The target was a gamma-butyrobetaine hydroxylase-like N-terminal domain-containing protein from Hyphomicrobiales, or possibly one domain of it. Its binding site consisted of two stretches of strand, the loops beside them and a tryptophan from a helix.

Target sequence: MTPLQLKLKPERRTLAITWEGGDISLLPASELRRRSRAAQAVRASLDGRETDFDDVMVTGIEPIGSYAVRLVFSDGHDRGIYPWQYLREIADSLA

Starting minibinder, 63 residues: MTRTYYSPRLEPDENGELRPRLTIARLEDDDEGIVVRFIDLEISDELYEALYRALGPNFWVDN

Every structure and binding outcome here came from prediction, and none was measured.

At the start, the binder's third strand paired with the target, with backbone hydrogen bonds joining binder Ile34, Val36 and Phe38 to target Leu8, Leu6 and Leu4, respectively. Other binder strands covered target Pro63, Gly65 and Ser66. Each new design was made by replacing residues in the template, meaning the best design so far, and was compared with it.

The first design changed binder Arg19 to Lys, in the second strand, where the arginine had no lasting contact with the target. This left the binder's predicted hold about as it was in the template. The lysine also stayed clear of the target, so one positive side chain had simply stood in for another outside the interface. Arg19 was retained.

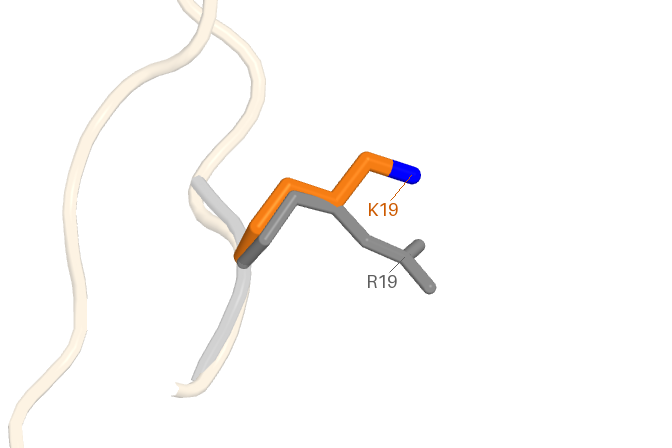
Binder Arg19 to Lys, with the old side chain gray and the new one orange; target residues, blue in the close-ups, are too distant to appear here. Only one of the repeated predictions is pictured each time, with dashes for its possible hydrogen bonds; only those that persist from model to model count as bonds in the text.

Binder Glu32, a loop residue that only grazed target Leu8, Lys9 and Pro10, was changed to Ser. Predicted affinity roughly matched that of the template, which stayed in place. Serine brushed the same residues, suggesting that the negative charge had contributed little despite the nearby target lysine.

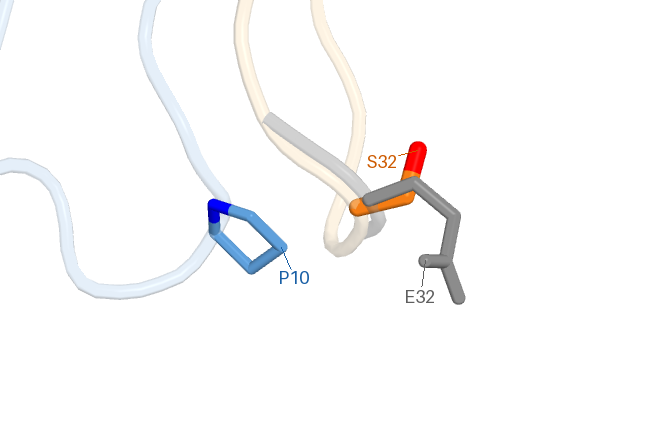
Binder Glu32 to Ser, beside target Pro10.

In the binder's first strand, Ser7 rested against target Gly65, and the next design changed Ser7 to Ala. The computed verdict was neutral, so the serine stayed. Alanine lay against the same glycine, which implied that this contact did not need a hydroxyl group.

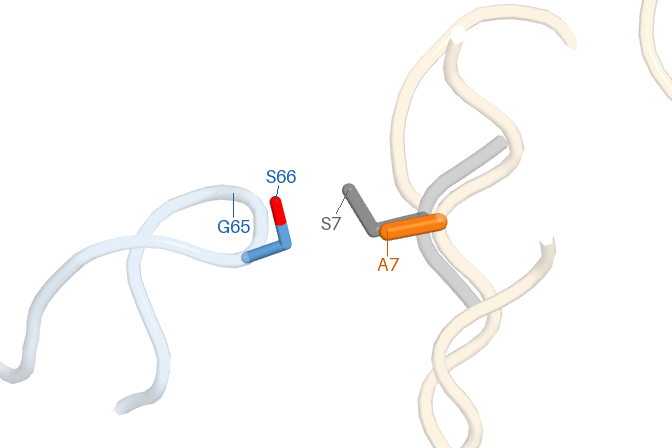
Binder Ser7 to Ala, with target Gly65 and Ser66.

Binder Arg37, in the third strand, lay against target Gln5 and hydrogen bonded to it. Carrying Arg37 to Lys, the binder was predicted to bind much like the template. Lysine preserved the packing without the hydrogen bond, so that bond was probably worth little, as is common where water can take a partner's place. The replacement was not adopted.

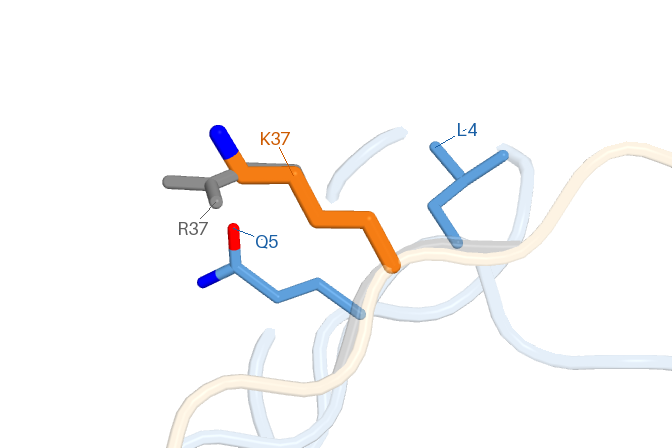
Binder Arg37 to Lys, with target Leu4 and Gln5.

Next came binder Val36 to Ile. Besides its backbone pairing with target Leu6, this third-strand valine pressed its side chain against target Ile61. Predicted binding essentially stayed put, and the template was unchanged. Isoleucine kept those contacts and added packing against target Leu6, while binder Ile34 lost touch with target Ile61. The gain and the loss may have offset each other.

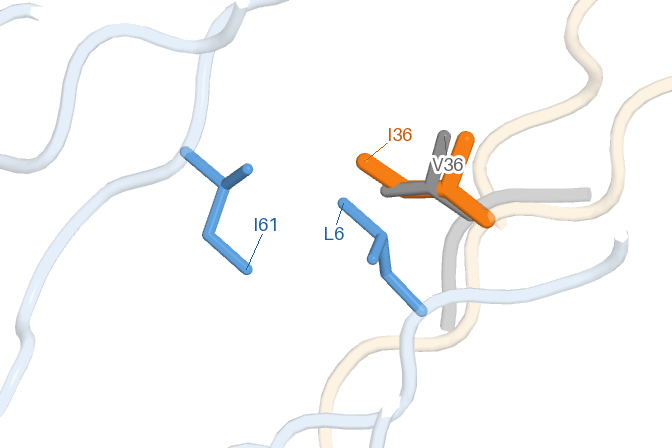
Binder Val36 to Ile, with target Leu6 and Ile61.

Another design combined binder Val36 to Ile with Asn63 to Gln. The valine met target Leu6 and Ile61, whereas the asparagine, at the binder's tail, had no settled partner. The computed call on the pair was neutral, and neither was kept. Ile36 held the backbone pairing and now packed against target Leu6, Ile61 and Pro63, while binder Gln63 remained free. Extra contact had not translated into a better prediction.

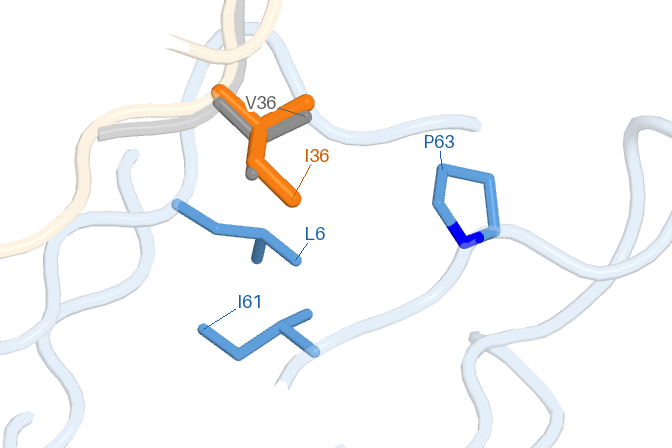
Binder Val36 to Ile, with target Leu6, Ile61 and Pro63.

Binder Glu32 to Asp shortened the loop side chain that skimmed target Leu8, Lys9 and Pro10 while preserving its charge. The modelled grip was left about where the template had it. Aspartate made the same faint contacts and, like serine, suggested a tolerant position at the rim of the interface. Glu32 remained.

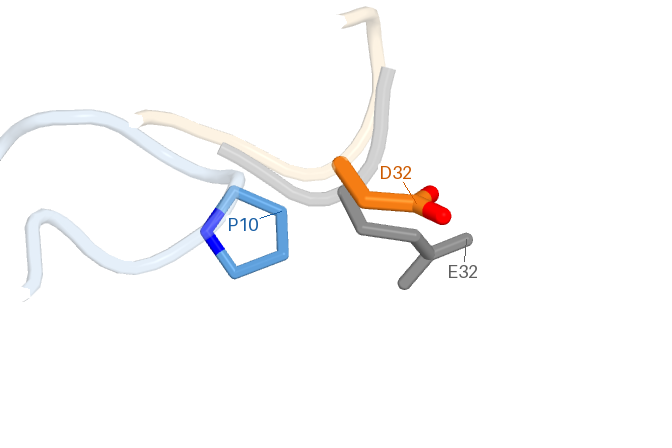
Binder Glu32 to Asp, beside target Pro10.

Binder Ala25 to Tyr and Ile34 to Asn were then made together. The second-strand alanine just reached target Pro63, and the third-strand isoleucine nestled against target Leu8, Gly60 and Ile61. Predicted affinity fell far below that of the template, and the design was dropped. The binder could not be placed reliably on the target, so there were no new contacts to interpret. A polar amide may have suited the nonpolar patch poorly, or the tyrosine may have been too bulky, but the effects could not be separated.

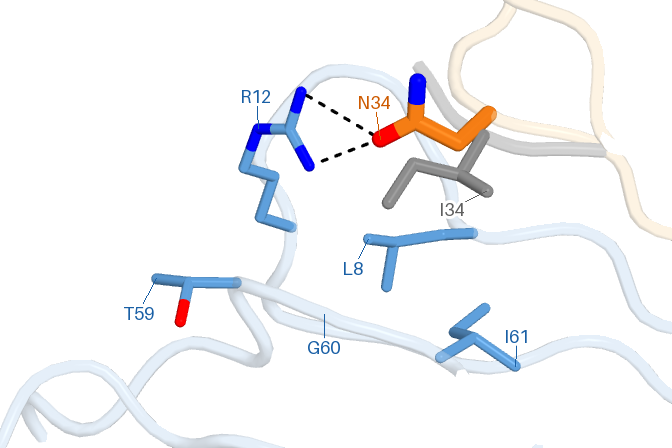
Binder Ile34 to Asn, with target Leu8, Arg12, Thr59, Gly60 and Ile61.

Binder Thr23, which leaned on target Ser66 from the second strand, was changed to Ile. The prediction showed neither gain nor loss, and the template stood. Isoleucine, branched like threonine but nonpolar, still met Ser66. Elsewhere, binder Tyr5 lost its packing and hydrogen bond with target Gly65, hinting that these were dispensable.

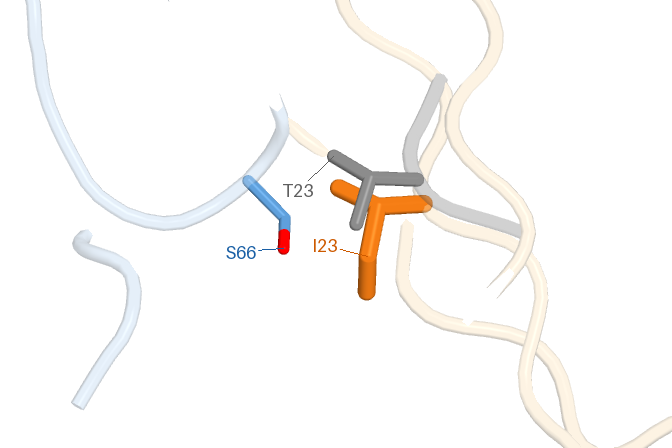
Binder Thr23 to Ile, beside target Ser66.

Binder Ile39 sat in the third strand, next to Phe38, without consistently touching the target. With Ile39 to Thr, the binder was predicted to bind better than the template. Threonine made no regular contact either, so the contacts did not explain the gain. One possibility is that a more polar residue that still favors strands suited the binder's own fold. This design became the template.

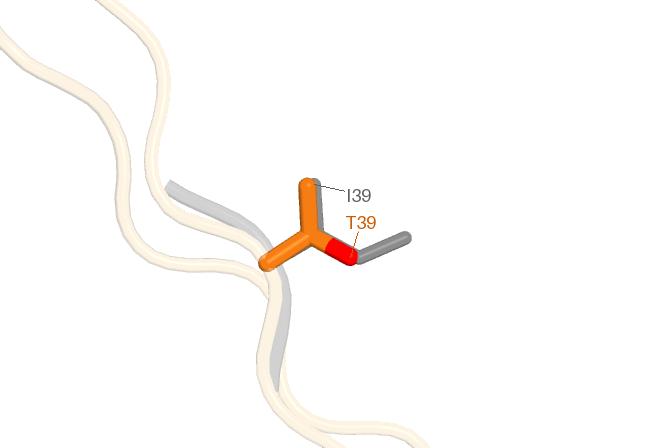
Binder Ile39 to Thr, with no target residue near enough to be drawn.

On this template, binder Val36 was changed to Thr, at the position that paired with target Leu6 and packed against target Ile61. Predicted binding went down sharply. The backbone hydrogen bond survived, but the packing against Ile61 disappeared, and binder Ile34 came away from target Gly60. Threonine has nearly the shape of valine, with a hydroxyl in place of a methyl. Since isoleucine had been tolerated, the likely requirement was a nonpolar side chain, and Val36 stayed.

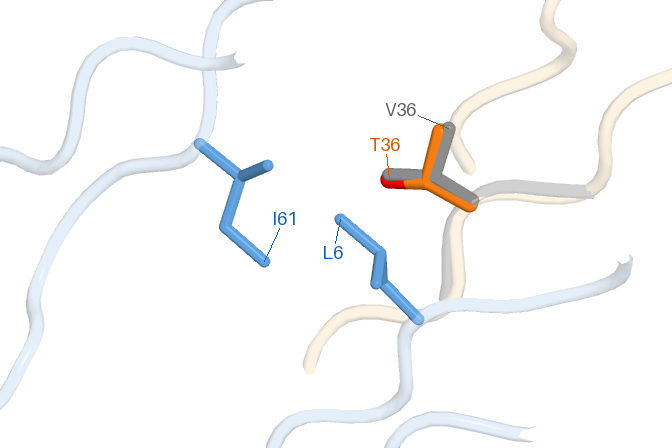
Binder Val36 to Thr, with target Leu6 and Ile61.

Binder Tyr5 to Glu was evaluated together with Arg37 to Lys. In the template, the first-strand tyrosine lay on target Pro63, and the arginine hydrogen bonded to target Gln5. The computed call was unfavorable, and both were set aside. Glu5 only brushed target Pro63 and Gly65, and Lys37 again touched Gln5 without the hydrogen bond. Because the lysine alone had been neutral on the earlier template, losing the tyrosine was the likelier cause. Aromatic rings often pack well against proline.

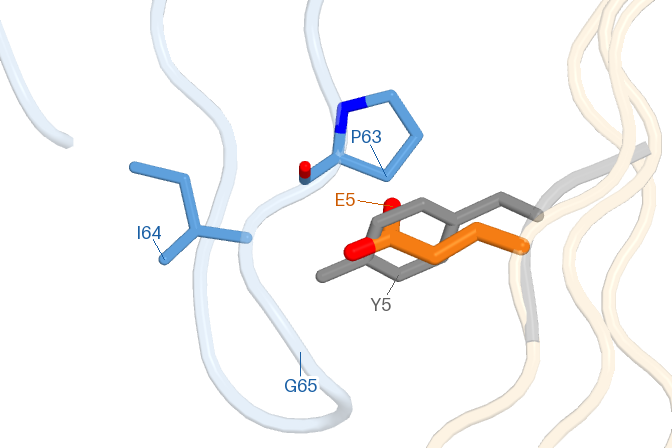
Binder Tyr5 to Glu, with target Pro63, Ile64 and Gly65.

The next design joined binder Ala25 to Tyr with Arg37 to Leu. In this template the alanine sat against target Pro63, while the arginine engaged target Gln5. The pair left the predicted hold far looser and was discarded. Tyr25 packed against target Pro63 and Gly65 and hydrogen bonded to the backbone of Gly65 and Ser66, while Leu37 kept only the packing with Gln5. However, binder Tyr5, Ser7 and Ile34 lost their packing against target Pro63, Gly65 and Gly60, respectively. The large ring may have won its contacts by displacing others, although neither replacement was tested alone.

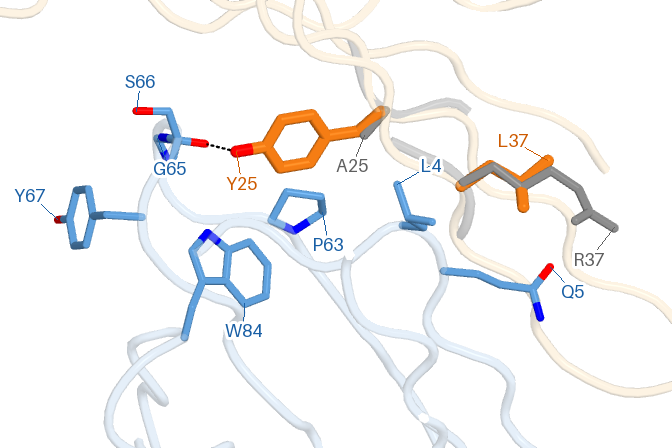
Binder Ala25 to Tyr and Arg37 to Leu, with target residues including Gln5, Pro63, Gly65 and Ser66.

Binder Tyr5, whose side chain covered target Pro63, was next changed to Asp on its own. Predicted affinity decreased relative to the template. Aspartate hardly reached the proline, and a new salt bridge between binder Arg3 and target Glu62 did not make up the difference. Both acidic replacements thus pointed to the value of a broad packing surface here, and Tyr5 was retained.

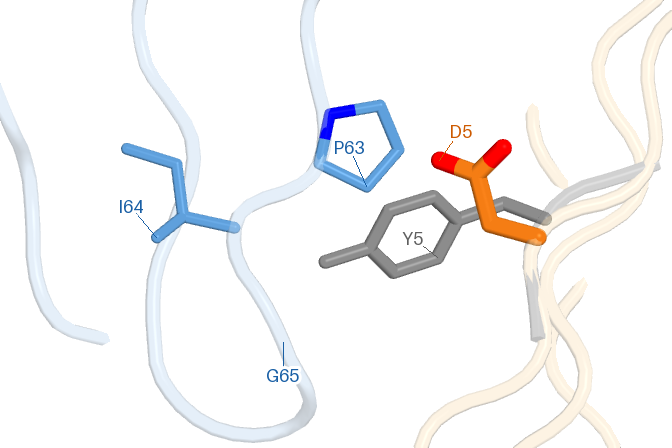
Binder Tyr5 to Asp, with target Pro63, Ile64 and Gly65.

Binder Thr23 to Tyr put an aromatic ring where threonine had met target Ser66. The verdict from the prediction was neutral, leaving the template as it was. Tyrosine packed against Ser66 just as threonine and isoleucine had, so this contact seemed fairly indifferent to size and polarity.

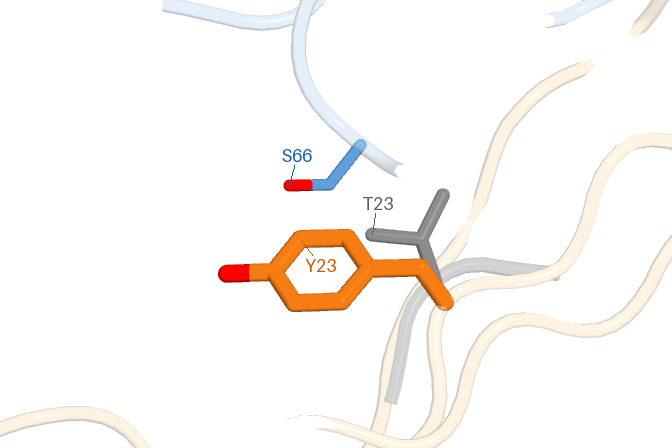
Binder Thr23 to Tyr, beside target Ser66.

Binder Pro8 to Ile was paired with Trp60 to Tyr. The first-strand proline had no stable target contact, and the fourth-strand tryptophan rested on target Pro63. Carrying both, the binder was expected to bind better than the template. Neither Ile8 nor Tyr60 touched the target consistently, so their contacts did not account for the result. Isoleucine may have regularized the strand, since proline lacks a backbone amide hydrogen, or the smaller ring may have let neighbors settle. Neither could be credited alone, and both joined Thr39 in the new template.

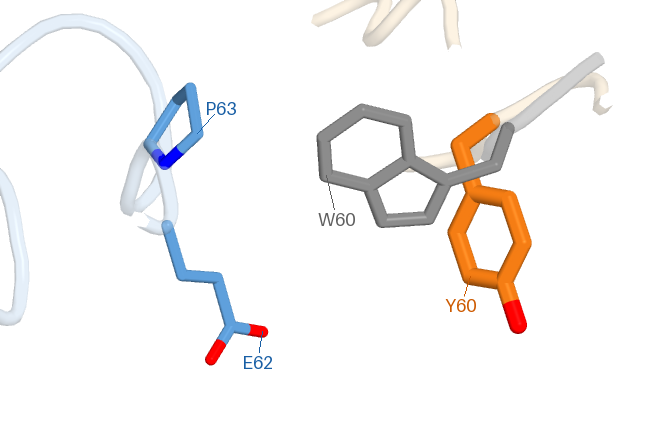
Binder Trp60 to Tyr, with target Glu62 and Pro63.

Binder Ile34 to Tyr was then combined with Asn58 to His. The isoleucine fitted against target Leu8, Gly60 and Ile61, while the fourth-strand asparagine skimmed target Gly65. Modelled binding dropped steeply, and the template was kept. Tyr34 maintained the backbone pairing and the packing with Leu8 and Ile61 but lost Gly60, and His58 remained marginal. Hydrogen bonds from binder Ser7 to target Ser66 and from binder Asp30 to target Arg12 also vanished. An oversized ring at position 34 plausibly shifted the binder, though a role for the histidine could not be excluded.

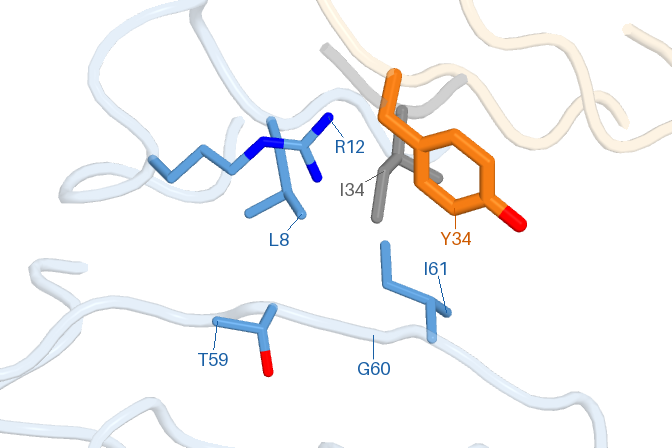
Binder Ile34 to Tyr, with target Leu8, Arg12, Thr59, Gly60 and Ile61.

Binder Arg9, in the first strand, lay along target Ser66 and was changed to Ser. The predicted effect on binding was unfavorable, so Arg9 stayed. The new serine hydrogen bonded to target Ser66 but no longer packed against it. The surface offered by the long arginine was probably worth more than that bond, although the lost charge may also have mattered.

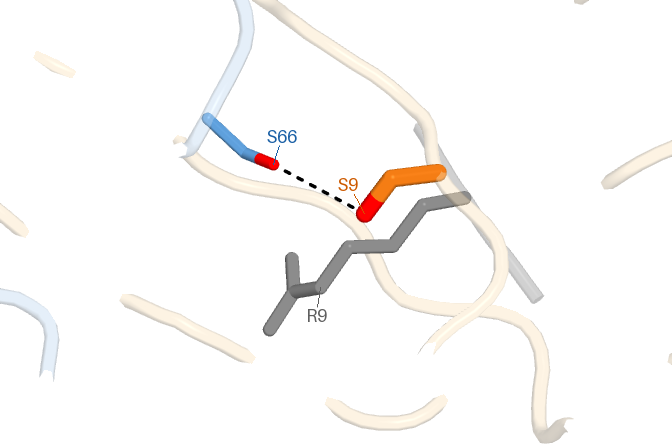
Binder Arg9 to Ser, beside target Ser66.

The best design overall carried Pro8 to Ile, Ile39 to Thr and Trp60 to Tyr. It was predicted to bind far better than the starting binder, with a confidently modelled interface.

Final sequence: MTRTYYSIRLEPDENGELRPRLTIARLEDDDEGIVVRFTDLEISDELYEALYRALGPNFYVDN

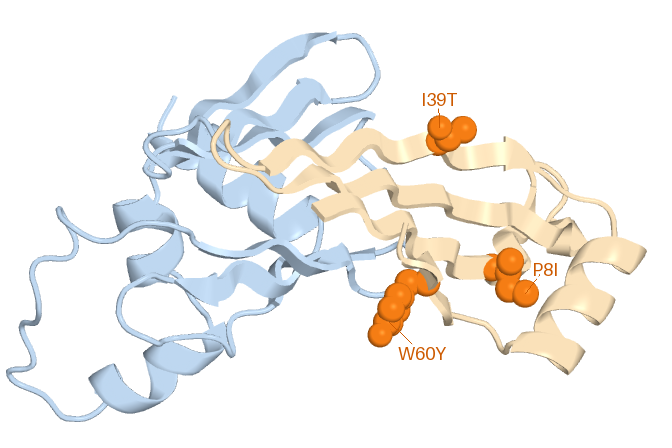
The final complex, with the target pale blue, the binder pale orange and the side chains that differ from the start as orange spheres.

Taken together, the predictions favored a binder whose third strand paired with target Leu4, Leu6 and Leu8 and supported that pairing with nonpolar side chains. These were isoleucine at binder position 34, valine or isoleucine at 36, and Phe38, which was never varied but contacted target Thr2, Pro3, Leu4, Leu6 and Trp84. Also untested were binder Val35, against target Gln5 and Lys7, and the links to target Arg12 from binder Asp29, a salt bridge, and from the backbone of Asp30. Over target Pro63 and Ser66, the predictions favored an aromatic ring at binder position 5, the long arginine at 9 and probably a small residue at 25. Binder positions 7, 23 and 32 accepted the alternatives tried, and 37 accepted lysine.

The binder changes to avoid, by these predictions, were a polar residue at 36, an acid at 5 and shortening to serine at 9. Evidence from paired replacements also argued against tyrosine at 25 and asparagine or tyrosine at 34. New hydrogen bonds or salt bridges did not rescue designs that lost packing. The favored designs preserved the central packing and gained through new residues that had no lasting contact with the target.